Client: The target is a SUKH-3 domain protein from Kribbella.

Target sequence: MGKGRVSDGTVTDFSDAGQRLLSLASWAAGRRVPTDRYESVLVEDGYRWFDLLETFLSEFGGLVLGERFGPFGDILTIDPELATSGIYRERVEEYEEFLAVELVPVGVAARGHLCVMMSPAGSFYGGFDDFLCYLGDNAFEMIRRIATNEGEVLR

Starting minibinder: KTIGIIALIYVLIALKDGDPEKAFKILEELFEELREFYKDDKDMLERIEKMKEESKKRLEELMSQ

Predicted structure:
Amino acid sequence: MGKGRVSDGTVTDFSDAGQRLLSLASWAAGRRVPTDRYESVLVEDGYRWFDLLETFLSEFGGLVLGERFGPFGDILTIDPELATSGIYRERVEEYEEFLAVELVPVGVAARGHLCVMMSPAGSFYGGFDDFLCYLGDNAFEMIRRIATNEGEVLR
Amino acid sequence: KTIGIIALIYVLIALKDGDPEKAFKILEELFEELREFYKDDKDMLERIEKMKEESKKRLEELMSQ
Repeated sequence: MGKGRVSDGTVTDFSDAGQRLLSLASWAAGRRVPTDRYESVLVEDGYRWFDLLETFLSEFGGLVLGERFGPFGDILTIDPELATSGIYRERVEEYEEFLAVELVPVGVAARGHLCVMMSPAGSFYGGFDDFLCYLGDNAFEMIRRIATNEGEVLR
Repeated sequence: KTIGIIALIYVLIALKDGDPEKAFKILEELFEELREFYKDDKDMLERIEKMKEESKKRLEELMSQ
């Protein structure tokens, strides 16, 4: 059951889909959750804690987006503990070397196969083994791209 | 340039299992699910068709390697 149209005057199909996914996940503007656990898990695994990451996780941490979409259970889960448990630090380091940016795992999609990562500049990337894609330069765009099954292939 | 990323992940898993017929089937099934989910959104349906075409091209490229 698809919902999430916005007015034609403001529509990019990307923005509307992302907003509807957030609605279904009980997100609301002003959402704040504690990030102490996320910081502990990420720093223990050797990842850098930075300001935009704290802001992002305080707003979106713990959300399970798309739970009611499709029989494949194509869910985006924002949870650094889950994300880091599904990928070796060495793999993320290989992505960092390829992109020449720092990355921190923040979530998973595609039933845990796609690791969603954030850079200190606020950009998002998705990785699975050798596959790497760009998911936009802010959280709403990343969520919208996951919701519409879109990404820019980097390799 | 932009392709169906989630669909491609499941396709890559099928190819790693040595089952290219399954990879094509998964691609079709995932895009059918996207189409059904967005069935009341004409603009999104058009974009889904374009993504499906690009994803099929990518799958064919991967199989030719």

Where does the binder sit?

Consultant: Its first helix lies against a largely hydrophobic target patch of Ala110, His113, Leu114, Phe128 and Phe131. Its short strand pairs with the target's at Gly151, its second helix meets the target's Phe72 loop, and its third reaches target Glu150. All structures and outcomes here are computed predictions, with no experiment behind them. Each variant is made from, and compared with, the best design so far, called the reference.

Client: Is the Y10L variant expected to keep, gain or lose binding?

Consultant: It is expected to lose binding. Binder Tyr10 rests against target Ala110 and Arg111 and hydrogen-bonds to the Arg111 backbone. Leucine lacks both ring and hydroxyl, a plausible cause, though the variant cannot be placed reliably.

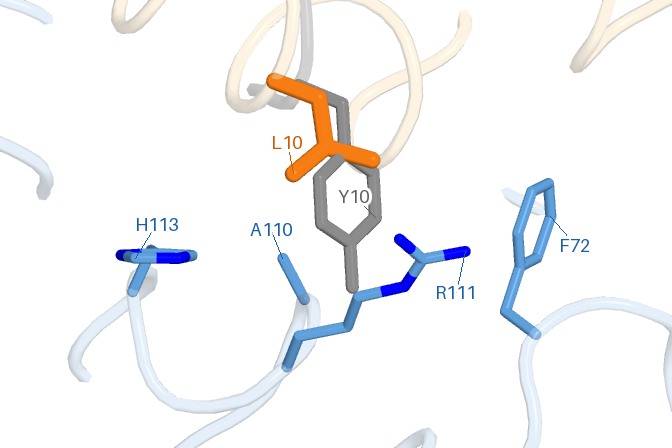
Y10L, with the old side chain gray, the new one orange, and target Phe72, Ala110, Arg111 and His113 blue. Dashes in these pictures mark polar contacts in a single prediction; the discussion ignores those that don't recur across predictions.

Client: Does G4Y with K16N reduce binding?

Consultant: Yes, predicted binding falls, and the pose becomes uncertain. Binder Gly4, in the strand, only grazes target Asn149, while Lys16 in the first helix forms a salt bridge with target Asp129. Added bulk or lost charge could be responsible.

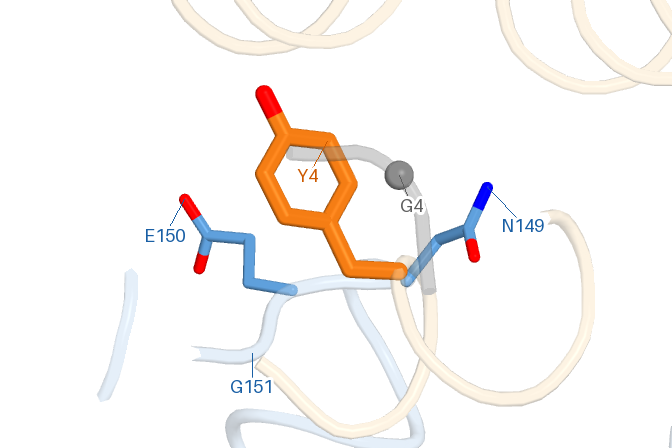
G4Y overlaid on the reference pose, beside target Asn149, Glu150 and Gly151.

Client: Characterise the effect of Y10R with R47D.

Consultant: Unfavourable: modelled binding suffers, and no dependable pose emerges. The binder loses the Tyr10 ring, and its third helix loses the salt bridge from Arg47 to target Glu150. Aspartate might repel that glutamate, but the edits' effects cannot be separated.

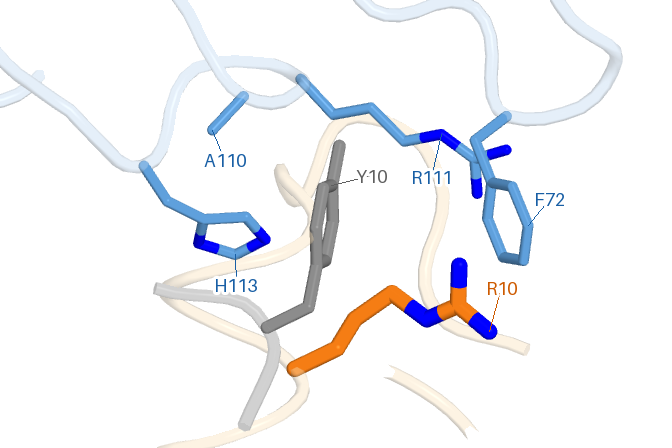
Y10R overlaid on the reference pose, near target Ala110, Arg111 and His113.

Client: Would R47K bind more weakly than the reference, or more strongly?

Consultant: More weakly, the prediction says. Lysine keeps the charge, so arginine's reach or branched tip may matter for pairing with target Glu150. Without a trustworthy pose, that remains an inference.

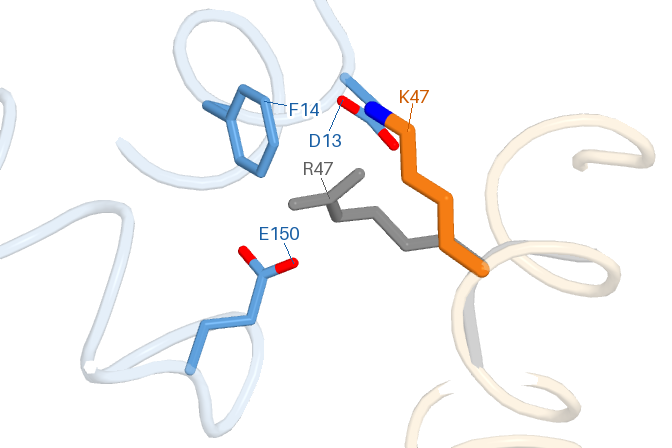
R47K overlaid on the reference pose, with target Asp13, Phe14 and Glu150.

Client: Should I expect T2V with I3V to keep, gain or lose binding?

Consultant: Expect a large gain; this becomes the reference. Both strand positions retain their contacts: binder Val2 with target Glu150, and Val3 with target Val153 and the Gly151 backbone. Val3 also reaches target Phe131, as does binder Arg58, which adds a hydrogen bond to the target's Arg155 backbone. Binder Ala7 loses its backbone bond to target Asn149. Valine suits strands and may seat this one better, though neither edit alone can be credited.

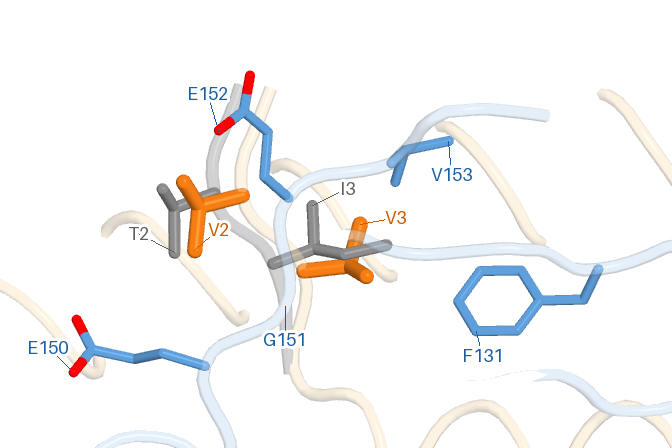
T2V and I3V, with target Phe131, Glu150, Gly151 and Val153.

Client: Does I9Q with F37N reduce binding?

Consultant: Yes, predicted binding drops sharply, leaving no reliable pose. Binder Ile9 sits amid the hydrophobic patch, and Phe37 in the second helix meets target Phe69. Polar amides probably suit these greasy surroundings poorly, though either edit could dominate.

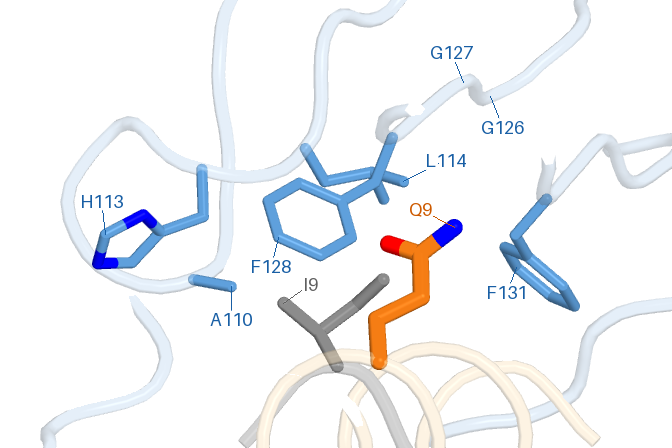
I9Q overlaid on the reference pose, among target Ala110, His113, Leu114, Phe128 and Phe131.

Client: Characterise the effect of I13V.

Consultant: Very unfavourable: computed binding suffers greatly. Valine still touches target His113 and Phe128 from the first helix, as isoleucine does, but binder Val3 and Arg58 both lose target Phe131. Perhaps the shorter side chain shifts how the binder sits.

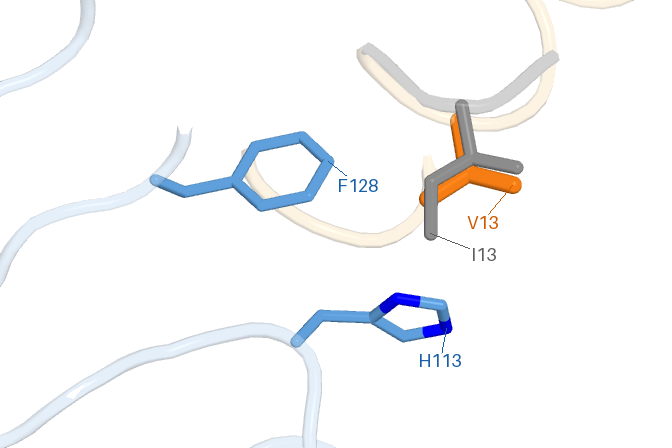
I13V beside target His113 and Phe128.

Client: Would K1L with I5L bind more weakly or more strongly?

Consultant: Far more weakly, by prediction, with its placement unresolved. Binder Lys1 pairs backbones with target Val153. Ile5, starting the first helix, nestles against target Phe131 and Cys133 while its backbone bonds to Asn149. Leucine's different branching may fit badly there, but K1L could contribute.

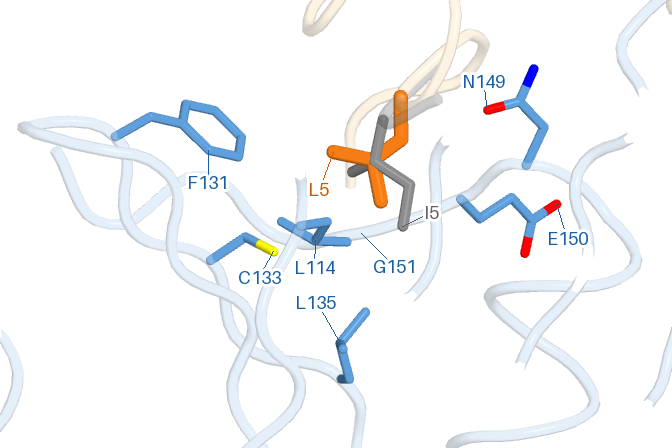
I5L among target Leu114, Phe131, Cys133 and Asn149.

Client: Is E29K expected to keep, gain or lose binding?

Consultant: A large loss is expected. Neither residue at this second-helix position touches the target consistently. Elsewhere, binder Val3 and Arg58 lose target Phe131, and binder Ile5 loses target Cys133. The contacts do not explain how the charge reversal causes this.

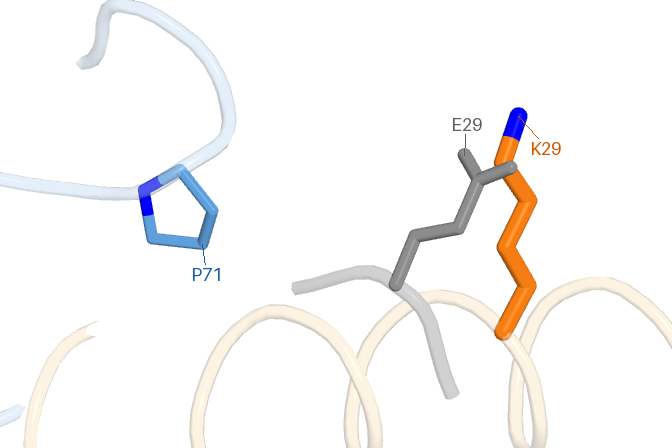
E29K with target Pro71.

Client: Does R47W with M51N reduce binding?

Consultant: Yes, severely in the model, which cannot settle on a pose. Binder Arg47 and Met51 both engage target Glu150. Removing arginine might ease repulsion from nearby target Arg144, but sacrificing the salt bridge and methionine's packing plausibly costs more.

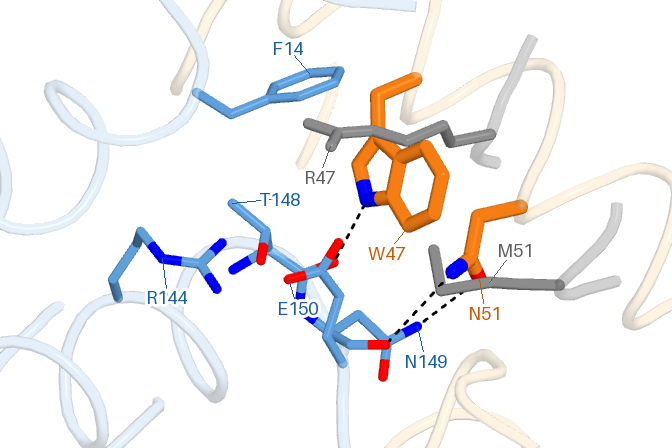
R47W and M51N near target Arg144, Thr148 and Glu150.

Client: Characterise the effect of L30G with E33L.

Consultant: Neutral: predicted binding is about the same, so the reference stays. In the second helix, Leu30 leans on target Phe72, which glycine hardly reaches, while position 33 only brushes target Pro71 either way. That packing seems dispensable, unless the edits offset each other.

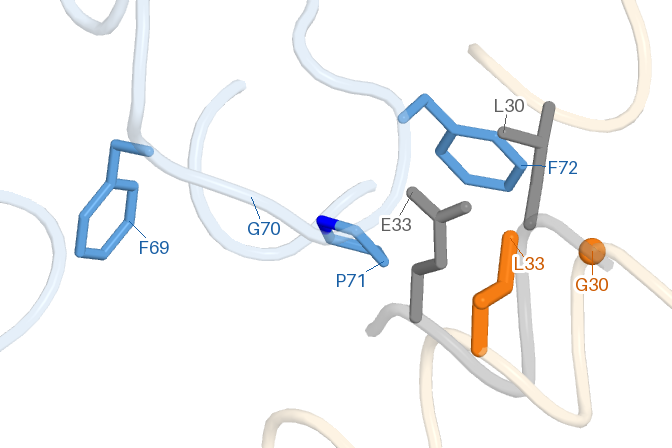
L30G and E33L beside target Pro71 and Phe72.

Client: Would I13S bind more weakly or more strongly?

Consultant: Much more weakly, according to the prediction, and its pose is unclear. Small, polar serine is unlikely to cover target His113 and Phe128 as binder Ile13 does. Together with I13V, this suggests a need for hydrophobic bulk.

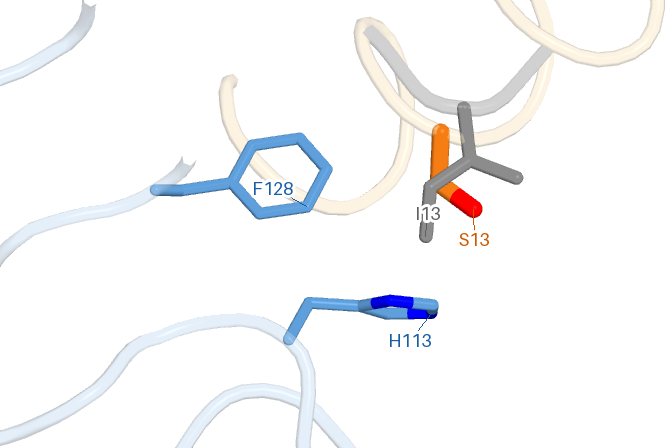
I13S beside target His113 and Phe128.

Client: Should K1L with I5V keep, gain or lose binding?

Consultant: It is predicted to lose binding. Both positions keep their backbone hydrogen bonds, but binder Val5 no longer reaches target Cys133, and binder Val3 and Arg58 lose target Phe131. Looser packing may be the cause.

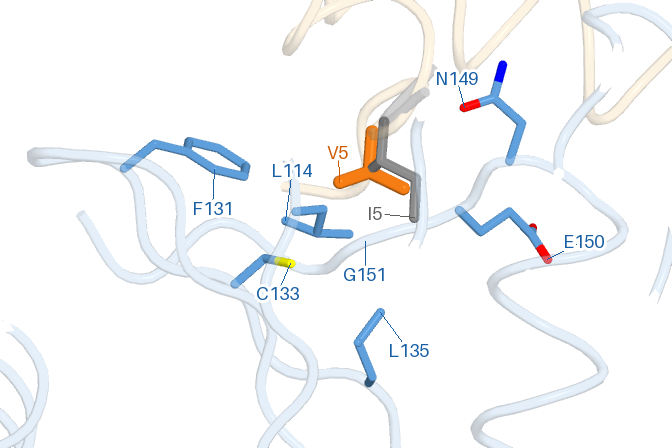
I5V among target Leu114, Phe131, Cys133 and Asn149.

Client: Does A7I reduce binding?

Consultant: No, it greatly increases predicted binding, and joins T2V and I3V in the reference. Binder Ala7, in the first helix, scarcely meets target Asn149. Isoleucine reaches target Phe72 and restores the backbone hydrogen bond to Asn149, probably by filling spare space and steadying the helix.

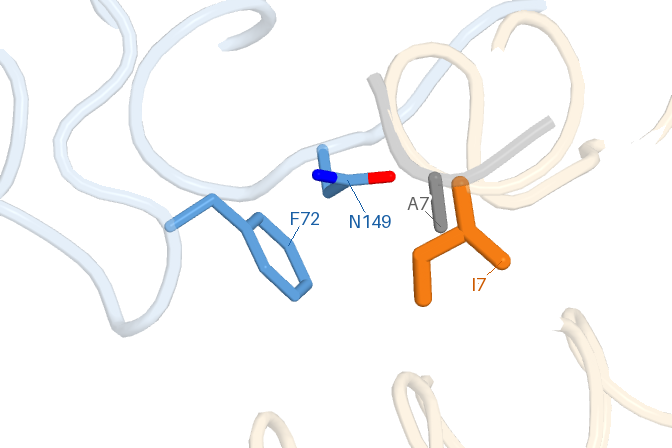
A7I with target Phe72 and Asn149.

Client: Characterise the effect of I7V with K16V.

Consultant: Strongly unfavourable: modelled binding suffers badly, with no credible placement. Shortening binder Ile7 may forfeit target Phe72, and replacing Lys16 removes the charge that pairs with target Asp129. Either could account for it.

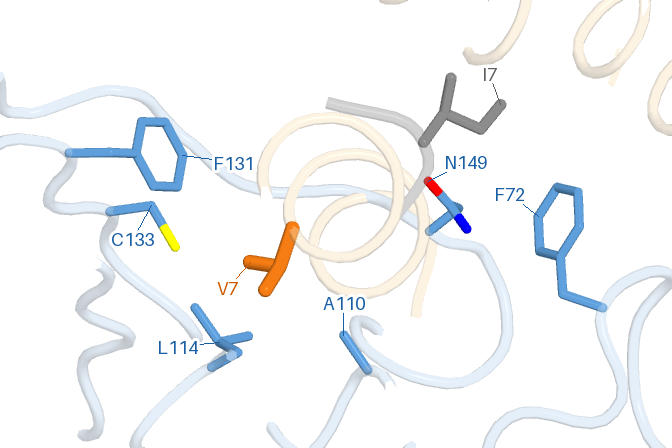
I7V overlaid on the reference pose, with target Phe72 and Asn149.

Client: Would I5V with I9V bind more weakly or more strongly?

Consultant: More strongly, by prediction, so both edits enter the reference. Binder Val5 gives up target Cys133 and Glu150, gains Leu114 and keeps its backbone bonds. Binder Val9 trades target His113 and Phe131 for Leu114, retaining Ala110 and Phe128. The smaller pair may settle together around Leu114. Since I5V loses ground alongside K1L in an earlier reference, its value may depend on context.

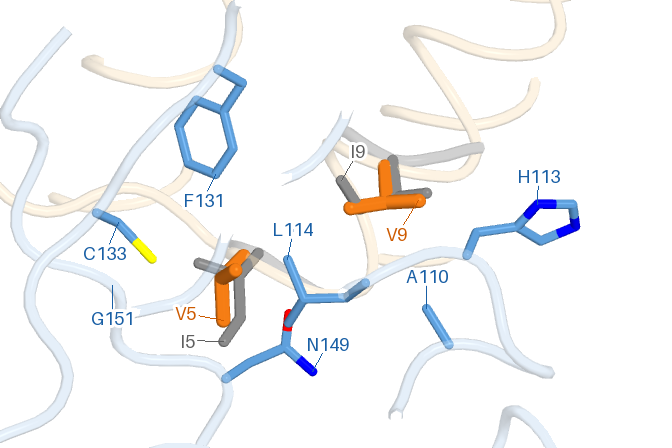
I5V and I9V among target Ala110, His113, Leu114, Phe131 and Cys133.

Client: Which design is best overall?

Consultant: The one carrying T2V, I3V, I5V, A7I and I9V. Its interface is confidently modelled, and its predicted binding is far better than the starting design's.

Final sequence: KVVGVIILVYVLIALKDGDPEKAFKILEELFEELREFYKDDKDMLERIEKMKEESKKRLEELMSQ

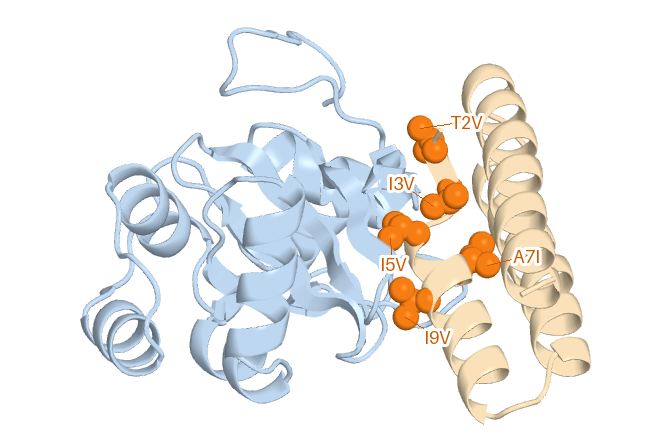
The final complex, with the target pale blue, the binder pale orange and the changed side chains as orange spheres.

Client: What does this target want from a binder?

Consultant: The predictions favour a binder whose opening residues pair backbones with target Gly151 and Val153, with valines at positions 2 and 3, followed by a helix whose first backbone turn bonds to target Asn149.

Along that helix they favour carefully sized hydrophobic side chains: valines together at 5 and 9 against target Leu114, isoleucine at 7 against target Phe72, and isoleucine at 13 against target His113 and Phe128. Around this core they prefer binder Tyr10, which in the final model lies on target Ala110 and Arg111 and hydrogen-bonds to Asp74, and binder Arg47 opposite target Glu150. Binder Lys16 opposite target Asp129 looks worth keeping, though no variant isolates it.

They argue against polar residues in the core, shrinking position 13, replacing Tyr10 or Arg47, and loosening the hold of binder Val3 and Arg58 on target Phe131. Binder positions 30 and 33 appear tolerant, but lysine at 29 is disfavoured even without a steady target contact.